# Reading an antibody interface with MazG, mutation by mutation

The target is an NTP pyrophosphohydrolase MazG putative catalytic core domain-containing protein: MRLNDFAEDVHQIAVEHGWWIKPPSFPEVIALCHSELSEALEEYRKGKGANETYVINGAPQGIPFELADVILRILDYCGHEGIDIERCLEEKNNFNRNRTFMHGGKVI

The starting binder is an antibody Fv: VH: QVQLVQSGAEVKKPGASVKVSCKAFGYDFTKYRIHWVRQAPGQGLEWVGWITLSYDGTSYAQKFQGRVTMTRDTSISTAYMELSRLRSDDTAVYYCARKKFGGRNGLASWGQGTMVTVSS VL: DIQMTQSPSSVSASVGDRVTIACQASQYVNIYLNWYQQRPGKAPQLLIYKASTLQSGVPSRFSGSGSGTDFTLTINSLQPEDFATYYCQQGWLPPLTFGGGTKLEIK

Predicted structure:
Amino acid sequence: MRLNDFAEDVHQIAVEHGWWIKPPSFPEVIALCHSELSEALEEYRKGKGANETYVINGAPQGIPFELADVILRILDYCGHEGIDIERCLEEKNNFNRNRTFMHGGKVI
Amino acid sequence: QVQLVQSGAEVKKPGASVKVSCKAFGYDFTKYRIHWVRQAPGQGLEWVGWITLSYDGTSYAQKFQGRVTMTRDTSISTAYMELSRLRSDDTAVYYCARKKFGGRNGLASWGQGTMVTVSS
Amino acid sequence: DIQMTQSPSSVSASVGDRVTIACQASQYVNIYLNWYQQRPGKAPQLLIYKASTLQSGVPSRFSGSGSGTDFTLTINSLQPEDFATYYCQQGWLPPLTFGGGTKLEIK
């Protein structure tokens, strides 16, 4: 599955469940991502392992699923705005691959 | 240059099936959904469904559910729409169209259309 | 299903005129409203997506506006090649649905 297709599917599901009737502002999207990251931090503070997952009332739990929630929120926004996240990831990763480690990069 | 080329006109009897092809040129075939839209003679446009080509994901309009199957062959950059149990009111031009990137189900590039005539 | 109502169903106008075509959705579709031009015997062509964004290669005399349920396509300074049928289409929720079309005839 291509990441852009997944992002569009994520956003289509969000639209179908009414999450975009009152479209969140960009700052709200960012704030909700921080909220999910805070949930991941709380799992860590409870002593949960990085790969530790479990279920409460049918809902998936653990650091991996809180991190997944962040990614899903980002992809939902990408689907809404038409951001080519695949291209952005490829370009950024290639930039990082070619970055000079030792004395070369002022941007490091 | 993006181009979608469809198979030729078909004449079918009621109860038969038809399979229309749509070959893509000039872009990465799996990058965008293909939609199918039909137009009965002298009538407006009617959405049939879409297929996500990077995986076998389909969505069909309810009136075609159970009679339509959309498939693809990525090795030859070709999408297919098969409509079964044809009726006279299935007589239409059938178009394939590529999703507009970032356009939220807008349809940027269209095939030339395939006339399907269903008559007894 | 979201019903799309276009008006007028046909319009006659002269070259140079300003023509406005309306499209109304039966329920909220945000800005996810697209416009197509179909010349006789040809496939539709995308003119405008997301209510107001011109597709590449579309002349600037075409413009779109609206959000929610009420949308408008405007052709400023009508040209002979604009003789065609125009459709709106909502891209918000499957099944995707089209307006009934507006046939533009040039006097």
């Amino acid at each position: 599955m291509r990441l852009n297709d997944f992002a569009e599917d994520v956003h289509q599901i969000a639209v179908e469940h009414g999450w975009w009737i009152k479209p969140p502002s960009f700052p709200e999207v960012i704030a909700l991502c921080h909220s999910e990251l805070s949930e991941a931090l709380e799992e860590y503070r409870k002593g949960k392992g990085a790969n530790e997952t479990y279920v409460i009332n049918g809902a998936p739990q653990g650091i991996p699923f809180e991190l997944a929630d962040v990614i899903l929120r980002i992809l939902d926004y990408c689907g809404h705005e038409g951001i080519d996240i695949e291209r952005c990831l490829e370009e950024k990763n290639n930039f990082n691959r070619n970055r000079t480690f030792m004395h070369g990069g002022k941007v490091i | 240059q993006v181009q979608l080329v469809q198979s030729g006109a078909e004449v079918k009897k009621p109860g038969a099936s038809v399979k229309v092809s749509c070959k893509a040129f000039g872009y990465d075939f799996t990058k965008y959904r293909i939609h199918w839209v039909r137009q009965a003679p002298g009538q407006g446009l009617e959405w049939v469904g879409w297929i996500t080509l990077s995986y076998d994901g389909t969505s069909y309009a309810q009136k075609f559910q159970g009679r339509v199957t959309m498939t693809r062959d990525t090795s030859i950059s070709t999408a297919y729409m098969e409509l079964s149990r044809l009726r006279s009111d299935d007589t239409a031009v059938y178009y394939c169209a590529r999703k507009k990137f970032g356009g939220r189900n807008g349809l940027a590039s269209w095939g030339q259309g395939t006339m399907v005539t269903v008559s007894s | 299903d979201i019903q799309m109502t276009q008006s007028p169903s046909s319009v006659s106008a002269s070259v140079g005129d300003r023509v406005t075509i309306a499209c109304q959705a039966s329920q909220y579709v945000n800005i996810y409203l697209n416009w197509y031009q179909q010349r006789p015997g040809k496939a539709p062509q995308l003119l405008i997506y997301k209510a107001s964004t011109l597709q590449s290669g579309v002349p600037s005399r075409f413009s779109g506006s609206g959000s929610g349920t009420d949308f408008t396509l405007t052709i400023n300074s009508l040209q002979p090649e604009d003789f065609a049928t125009y459709y709106c289409q909502q891209g918000w929720l499957p099944p995707l649905t089209f307006g009934g079309g507006t046939k533009l005839e040039i006097k």

The site takes in a helical stretch from Asn4 to Glu16, flanked by Met1 and Arg2 and by a loop carrying Trp20, Ile21 and Pro23. It also includes Cys78 to Asp84, where another helix runs into a loop.

Antibody residues are marked HC (heavy chain) or LC (light chain) and numbered sequentially along each chain; unmarked residues are the target's. All structures and binding outcomes here come from computation, with nothing measured. Each variant is compared with its parent, the best design so far.

## 1. What happens with aspartate in place of HC Lys31 and valine in place of HC Tyr55?

Predicted affinity is lower. The mutations reverse a charge in CDR-H1 and remove an aromatic ring from CDR-H2. Neither the start nor this variant docks reliably, so contacts cannot explain the drop.

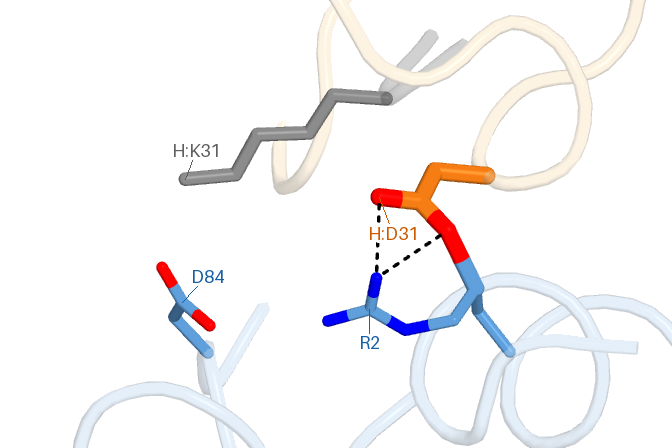
Aspartate in place of HC Lys31, with the old side chain gray, the new one orange, and target Arg2 and Asp84 blue. Only one of the repeated predictions is pictured each time, with dashes for its possible hydrogen bonds; the text counts only contacts that most of the models share.

## 2. What about isoleucine in place of HC Ser54 and tryptophan in place of LC Lys50?

This pair also lowers predicted affinity. CDR-H2 and CDR-L2 gain hydrophobic bulk, but the antibody's placement stays uncertain.

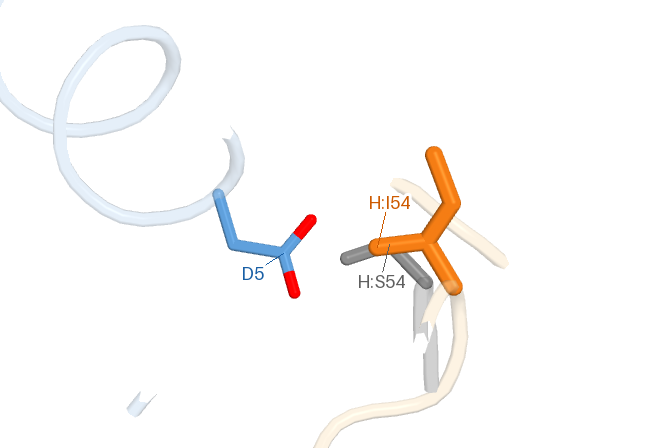
Isoleucine in place of HC Ser54 near target Asp5, with the parent overlaid on the new pose.

## 3. How do leucine in place of HC Phe101 and tyrosine in place of LC Leu93 fare?

The variant has lower predicted affinity. CDR-H3 loses a ring and CDR-L3 gains one, with no dependable structure to show which matters.

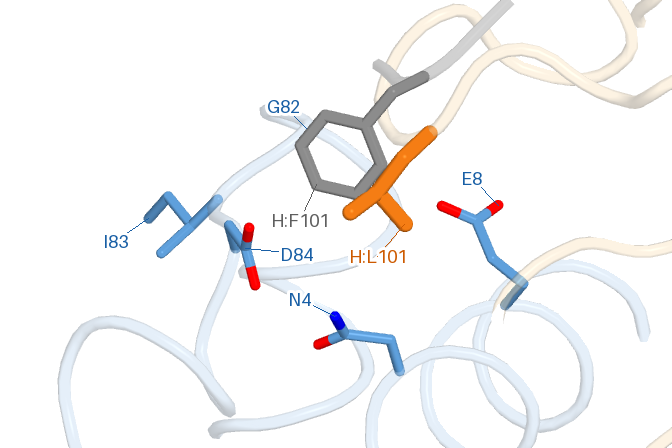
Leucine in place of HC Phe101, with target Asn4, Glu8 and Gly82 to Asp84.

## 4. What comes of glutamine in place of HC Ser54 and valine in place of LC Tyr28?

Predicted affinity is lower, so the start remains the parent. A longer polar side chain in CDR-H2 and a smaller nonpolar one in CDR-L1 leave the docking unresolved.

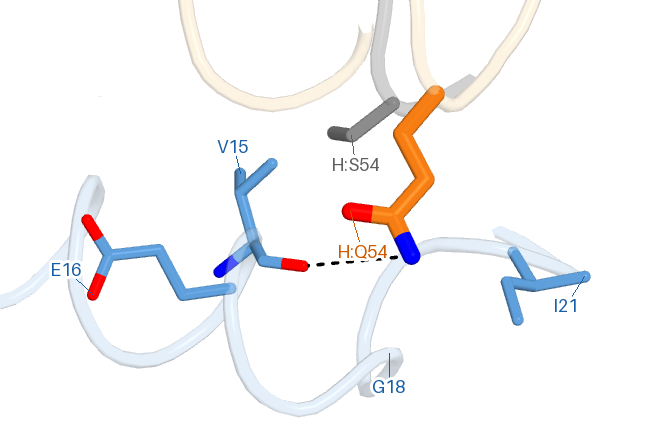
Glutamine in place of HC Ser54, with target Val15, Glu16, Gly18 and Ile21 and the parent overlaid on the new pose.

## 5. What about serine in place of HC Lys31 and proline in place of HC Arg104?

Predicted affinity is higher, and this variant becomes the parent. The model now places the antibody with confidence. HC Ser31 only grazes Asp5 and Glu8, while HC Pro104 in CDR-H3 has no consistent partner. Proline restricts the backbone and may help shape the loop, but both mutations also remove a positive charge, and their effects cannot be separated.

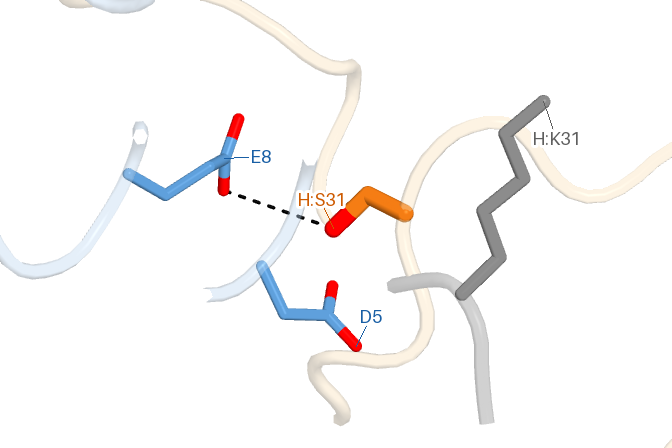
Serine in place of HC Lys31 near target Asp5 and Glu8, with the parent overlaid on the new pose.

## 6. What happens with phenylalanine in place of both HC Leu107 and LC Trp92?

Predicted affinity is far lower, and the parent stays. In the parent, LC Trp92 in CDR-L3 lies against Val15, Trp20 and Ile21, with a hydrogen bond from its backbone to Gln12. HC Leu107 in CDR-H3 makes no lasting target contact. The variant no longer docks reliably. A smaller ring may cover that hydrophobic patch less well, though extra bulk in CDR-H3 could also be responsible.

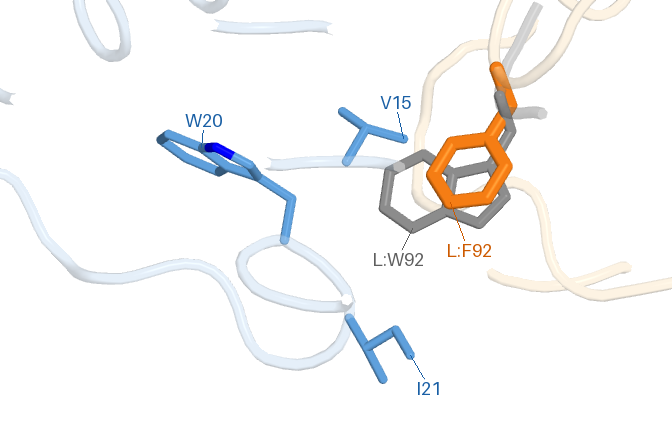
Phenylalanine in place of LC Trp92, with target Val15, Trp20 and Ile21.

## 7. How do serine in place of HC Thr52 and tyrosine in place of HC Phe101 fare?

They give higher predicted affinity, and both carry forward. In CDR-H2, HC Thr52 simply rests against Asp5, whereas serine hydrogen-bonds to it. HC Tyr101 keeps the phenylalanine's packing against Asn4, Glu8, Gly82 and Ile83.

Nearby, HC Thr30 and HC Ser31 gain hydrogen bonds to Arg2, and HC Arg33 to the Asp5 backbone. HC Tyr32 loses its backbone bond to Asp5, and HC Trp50 and HC Asn105 let go of Gln12. The benefit may lie in this rearranged polar network.

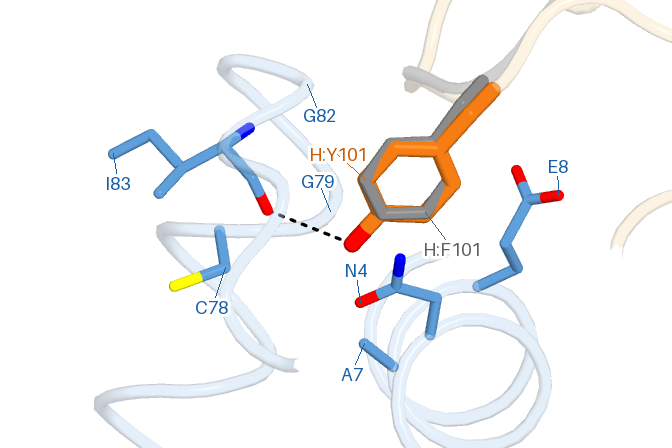
Tyrosine in place of HC Phe101, with target Asn4, Ala7, Glu8, Gly82 and Ile83.

## 8. What comes of lysine in place of HC Ser31 and leucine in place of HC Lys100?

Predicted affinity rises, making this the new parent. Where serine hydrogen-bonds to Arg2, the restored HC Lys31 lies along it and reaches Asp84 to form a salt bridge. HC position 100, in CDR-H3, has no regular target contact before or after, and neighbouring HC Lys99 stops packing against Glu8. The salt bridge is a plausible contributor, though the leucine could act indirectly.

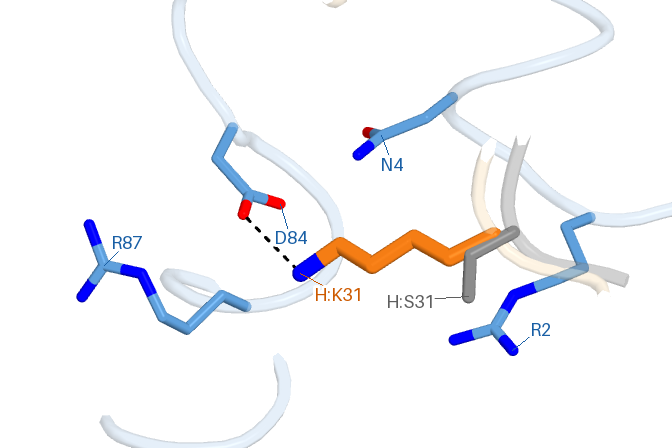
Lysine in place of HC Ser31, with target Arg2, Asn4, Asp84 and Arg87.

## 9. What about methionine in place of HC Asp28 and tryptophan in place of HC Tyr101?

The result is lower predicted affinity. HC Asp28 in CDR-H1 forms a salt bridge with Arg2, which neutral methionine merely brushes. HC Thr30 and HC Lys31 lose their hold on Arg2 too. Tryptophan keeps the tyrosine's contacts, adds Gly79 and hydrogen-bonds to the Ile83 backbone, but these gains may not offset the loosening around Arg2.

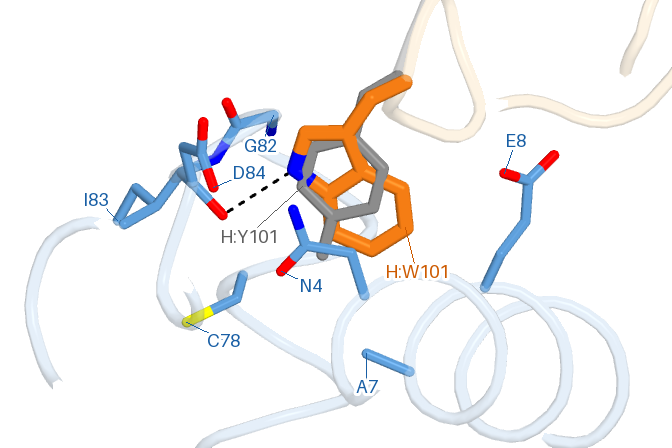
Tryptophan in place of HC Tyr101, with target Asn4, Ala7, Glu8, Cys78 and Gly82 to Asp84.

## 10. What happens with asparagine in place of both HC Tyr101 and HC Gly102?

Predicted affinity falls. The tyrosine ring spans Asn4, Ala7, Glu8 and Gly82 to Asp84, while the small, polar HC Asn101 only skims Gly82 and Asp84. New hydrogen bonds, from HC Asn102 to the Ile83 backbone and from HC Tyr32 to Asn4, seem a poor exchange for that packing. Losing glycine's flexibility may also hurt.

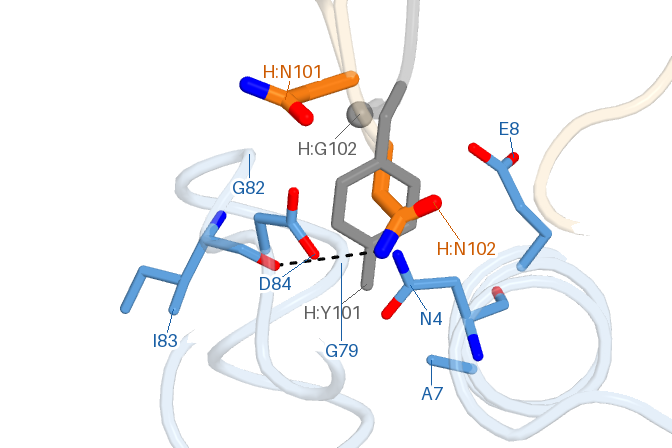
Asparagine in place of HC Tyr101 and HC Gly102, with target Asn4, Ala7, Glu8, Gly79 and Gly82 to Asp84.

## 11. How do phenylalanine in place of HC Tyr101 and methionine in place of LC Asn30 fare?

This variant has higher predicted affinity and takes over as parent. Without its hydroxyl, the ring at HC position 101 keeps most of its neighbours, exchanging Asp84 for Cys78. In CDR-L1, the asparagine's hydrogen bond to the Trp20 backbone gives way to methionine packing against Pro23 and His80. A flexible nonpolar side chain plausibly suits those rings, though neither mutation is tested alone.

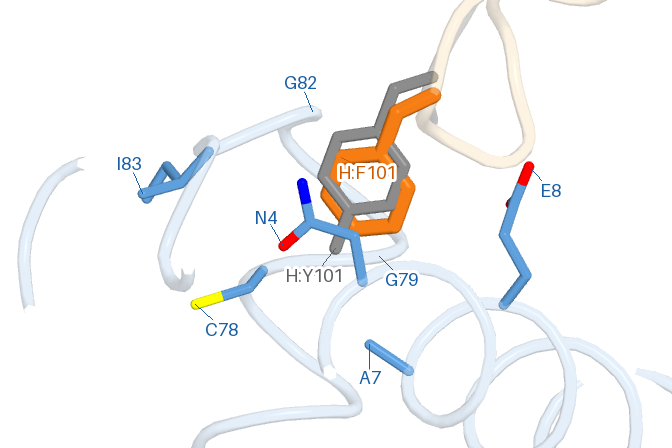
Phenylalanine in place of HC Tyr101, with target Asn4, Ala7, Glu8, Cys78, Gly82 and Ile83.

## 12. What comes of tyrosine in place of HC Lys31 and serine in place of LC Trp92?

Predicted affinity is lower. Tyrosine touches Arg2, Asp84, Glu86 and Arg87 and hydrogen-bonds to Asn4 and Asp84, but cannot form lysine's salt bridge. LC Ser92 keeps the backbone bond to Gln12 while giving up Val15 and Trp20, and LC Met30 shifts from Pro23 and His80 to Val15. Lost charge pairing and lost hydrophobic cover could both contribute.

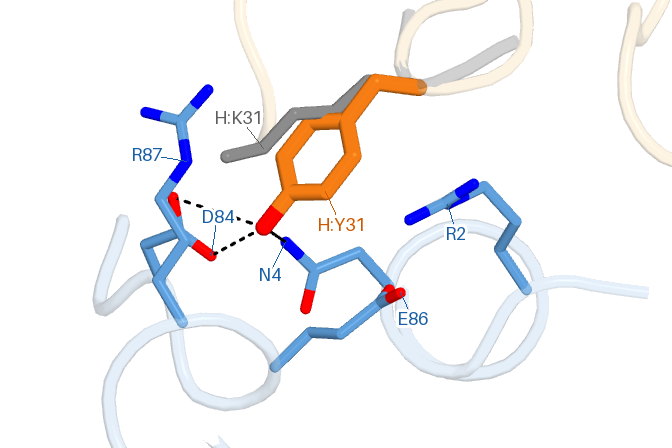
Tyrosine in place of HC Lys31, with target Arg2, Asn4, Asp84, Glu86 and Arg87.

## 13. What about tyrosine in place of HC Thr30 and asparagine in place of HC Lys99?

Together they lower predicted affinity. In CDR-H1, threonine's hydrogen bond to Arg2 becomes simple packing. In CDR-H3, lysine's salt bridge with Glu8 becomes a hydrogen bond and packing. HC Arg33 also loses its bonds to Asp5, and HC Asp28 ends up near the similarly negative Glu86. Poorer charge matching is a likely explanation.

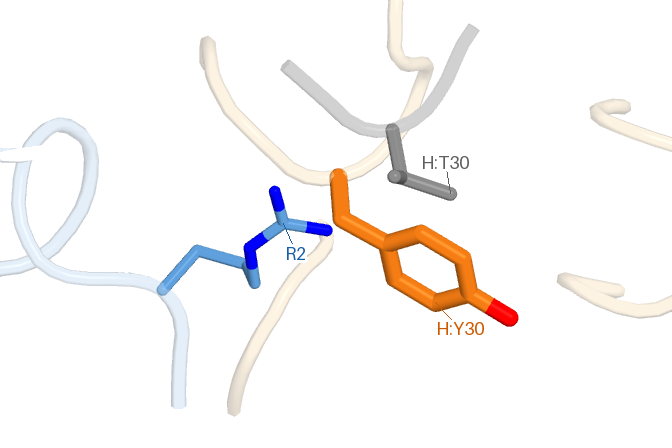
Tyrosine in place of HC Thr30, with target Arg2.

## 14. What happens with serine in place of HC Lys31 and lysine in place of HC Leu100?

Predicted affinity drops, in agreement with variant 8, which this pair reverses. Serine hydrogen-bonds to Arg2 but forfeits the Asp84 salt bridge. Either residue at HC position 100 hardly meets Glu8, yet further along the loop HC Gly102 loses its backbone bond to Glu8 and HC Pro104 leaves His80. The cost could arise in either loop.

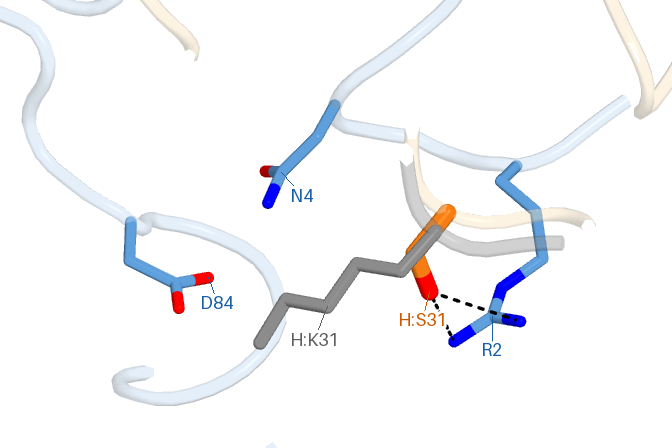
Serine in place of HC Lys31, with target Arg2, Asn4 and Asp84.

## 15. How do glutamine in place of HC Ser54 and leucine in place of HC Phe101 fare?

Predicted affinity is far lower. The compact HC Ser54 fits against Met1 and Arg2, hydrogen-bonding to Asp5 and the Arg2 backbone. Glutamine holds on to Arg2 alone, and adjacent HC Tyr55 loses its bond to Asp9. HC Leu101 keeps Asn4 and Gly82 and picks up Asp84, but loses Ala7, Glu8, Cys78 and Ile83. Both replacements appear to fit poorly, though their shares of the loss are unknown.

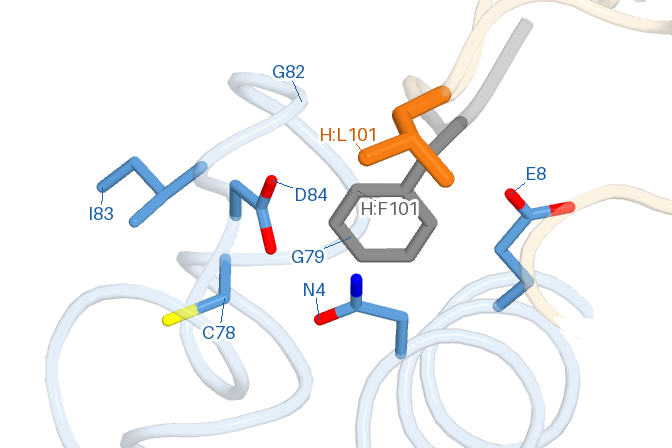
Leucine in place of HC Phe101, with target Asn4, Glu8, Cys78, Gly79 and Gly82 to Asp84.

## 16. What comes of serine in place of HC Lys31 and phenylalanine in place of LC Trp92?

The variant's predicted affinity is lower. Serine again bonds to Arg2 and gives up Asp84. Phenylalanine still meets Val15, now joined by LC Leu93, but loses Trp20 and the backbone bond to Gln12. Tryptophan's larger ring system seems better able to span this patch.

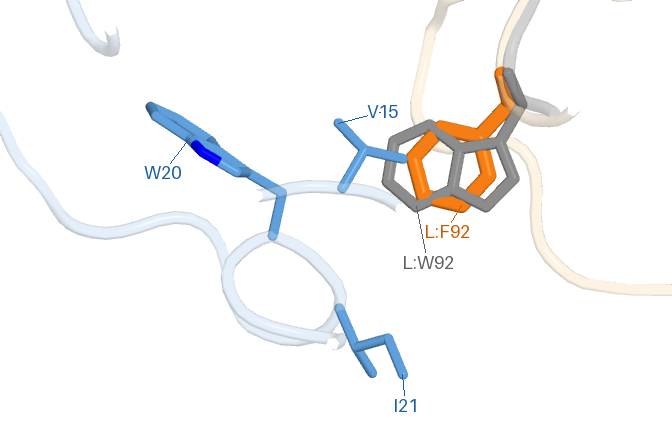
Phenylalanine in place of LC Trp92, with target Val15, Trp20 and Ile21.

## What does this target want from a binder?

The best design is variant 11, with far higher predicted affinity than the start: VH: QVQLVQSGAEVKKPGASVKVSCKAFGYDFTKYRIHWVRQAPGQGLEWVGWISLSYDGTSYAQKFQGRVTMTRDTSISTAYMELSRLRSDDTAVYYCARKLFGGPNGLASWGQGTMVTVSS VL: DIQMTQSPSSVSASVGDRVTIACQASQYVMIYLNWYQQRPGKAPQLLIYKASTLQSGVPSRFSGSGSGTDFTLTINSLQPEDFATYYCQQGWLPPLTFGGGTKLEIK

It carries serine in place of HC Thr52, leucine in place of HC Lys100, proline in place of HC Arg104 and methionine in place of LC Asn30, and its interface is modelled with confidence.

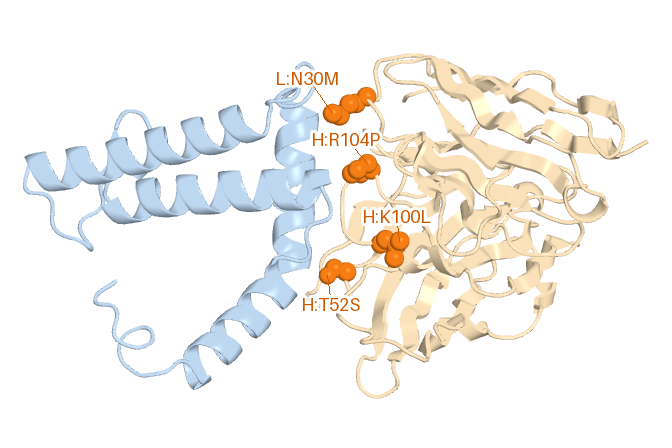
The final complex, with the target pale blue, the binder pale orange and side chains that differ from the start as orange spheres.

Because the mutations come in pairs, preferences at single positions are inferences. Around the target's first helix and nearby loops, the predictions favor complementary charges: HC Asp28 with Arg2, HC Lys31 with Asp84, HC Arg33 with Asp5 and Asp9, and HC Lys99 with Glu8. The small hydroxyl side chains of HC Thr30, HC Ser52 and HC Ser54 add hydrogen bonds to Arg2 or Asp5, and HC Tyr55 reaches Asp9.

Between that helix and the Gly82 loop, they favor phenylalanine or tyrosine at HC position 101. HC Gly102 and HC Gly103 follow with backbone bonds to Glu8 and Gly79, and HC Pro104 rests on His80. On the light chain, they favor broad nonpolar surfaces: LC Trp92 over Val15 and Trp20, and LC Met30 against Pro23 and His80, supported by LC Tyr28 at Ile21 and LC Tyr32 at His11 and His80.

The predictions argue against giving up the final design's salt bridges, enlarging HC Ser54, removing the aromatic ring at HC position 101 or shrinking LC Trp92, even when new contacts appear elsewhere.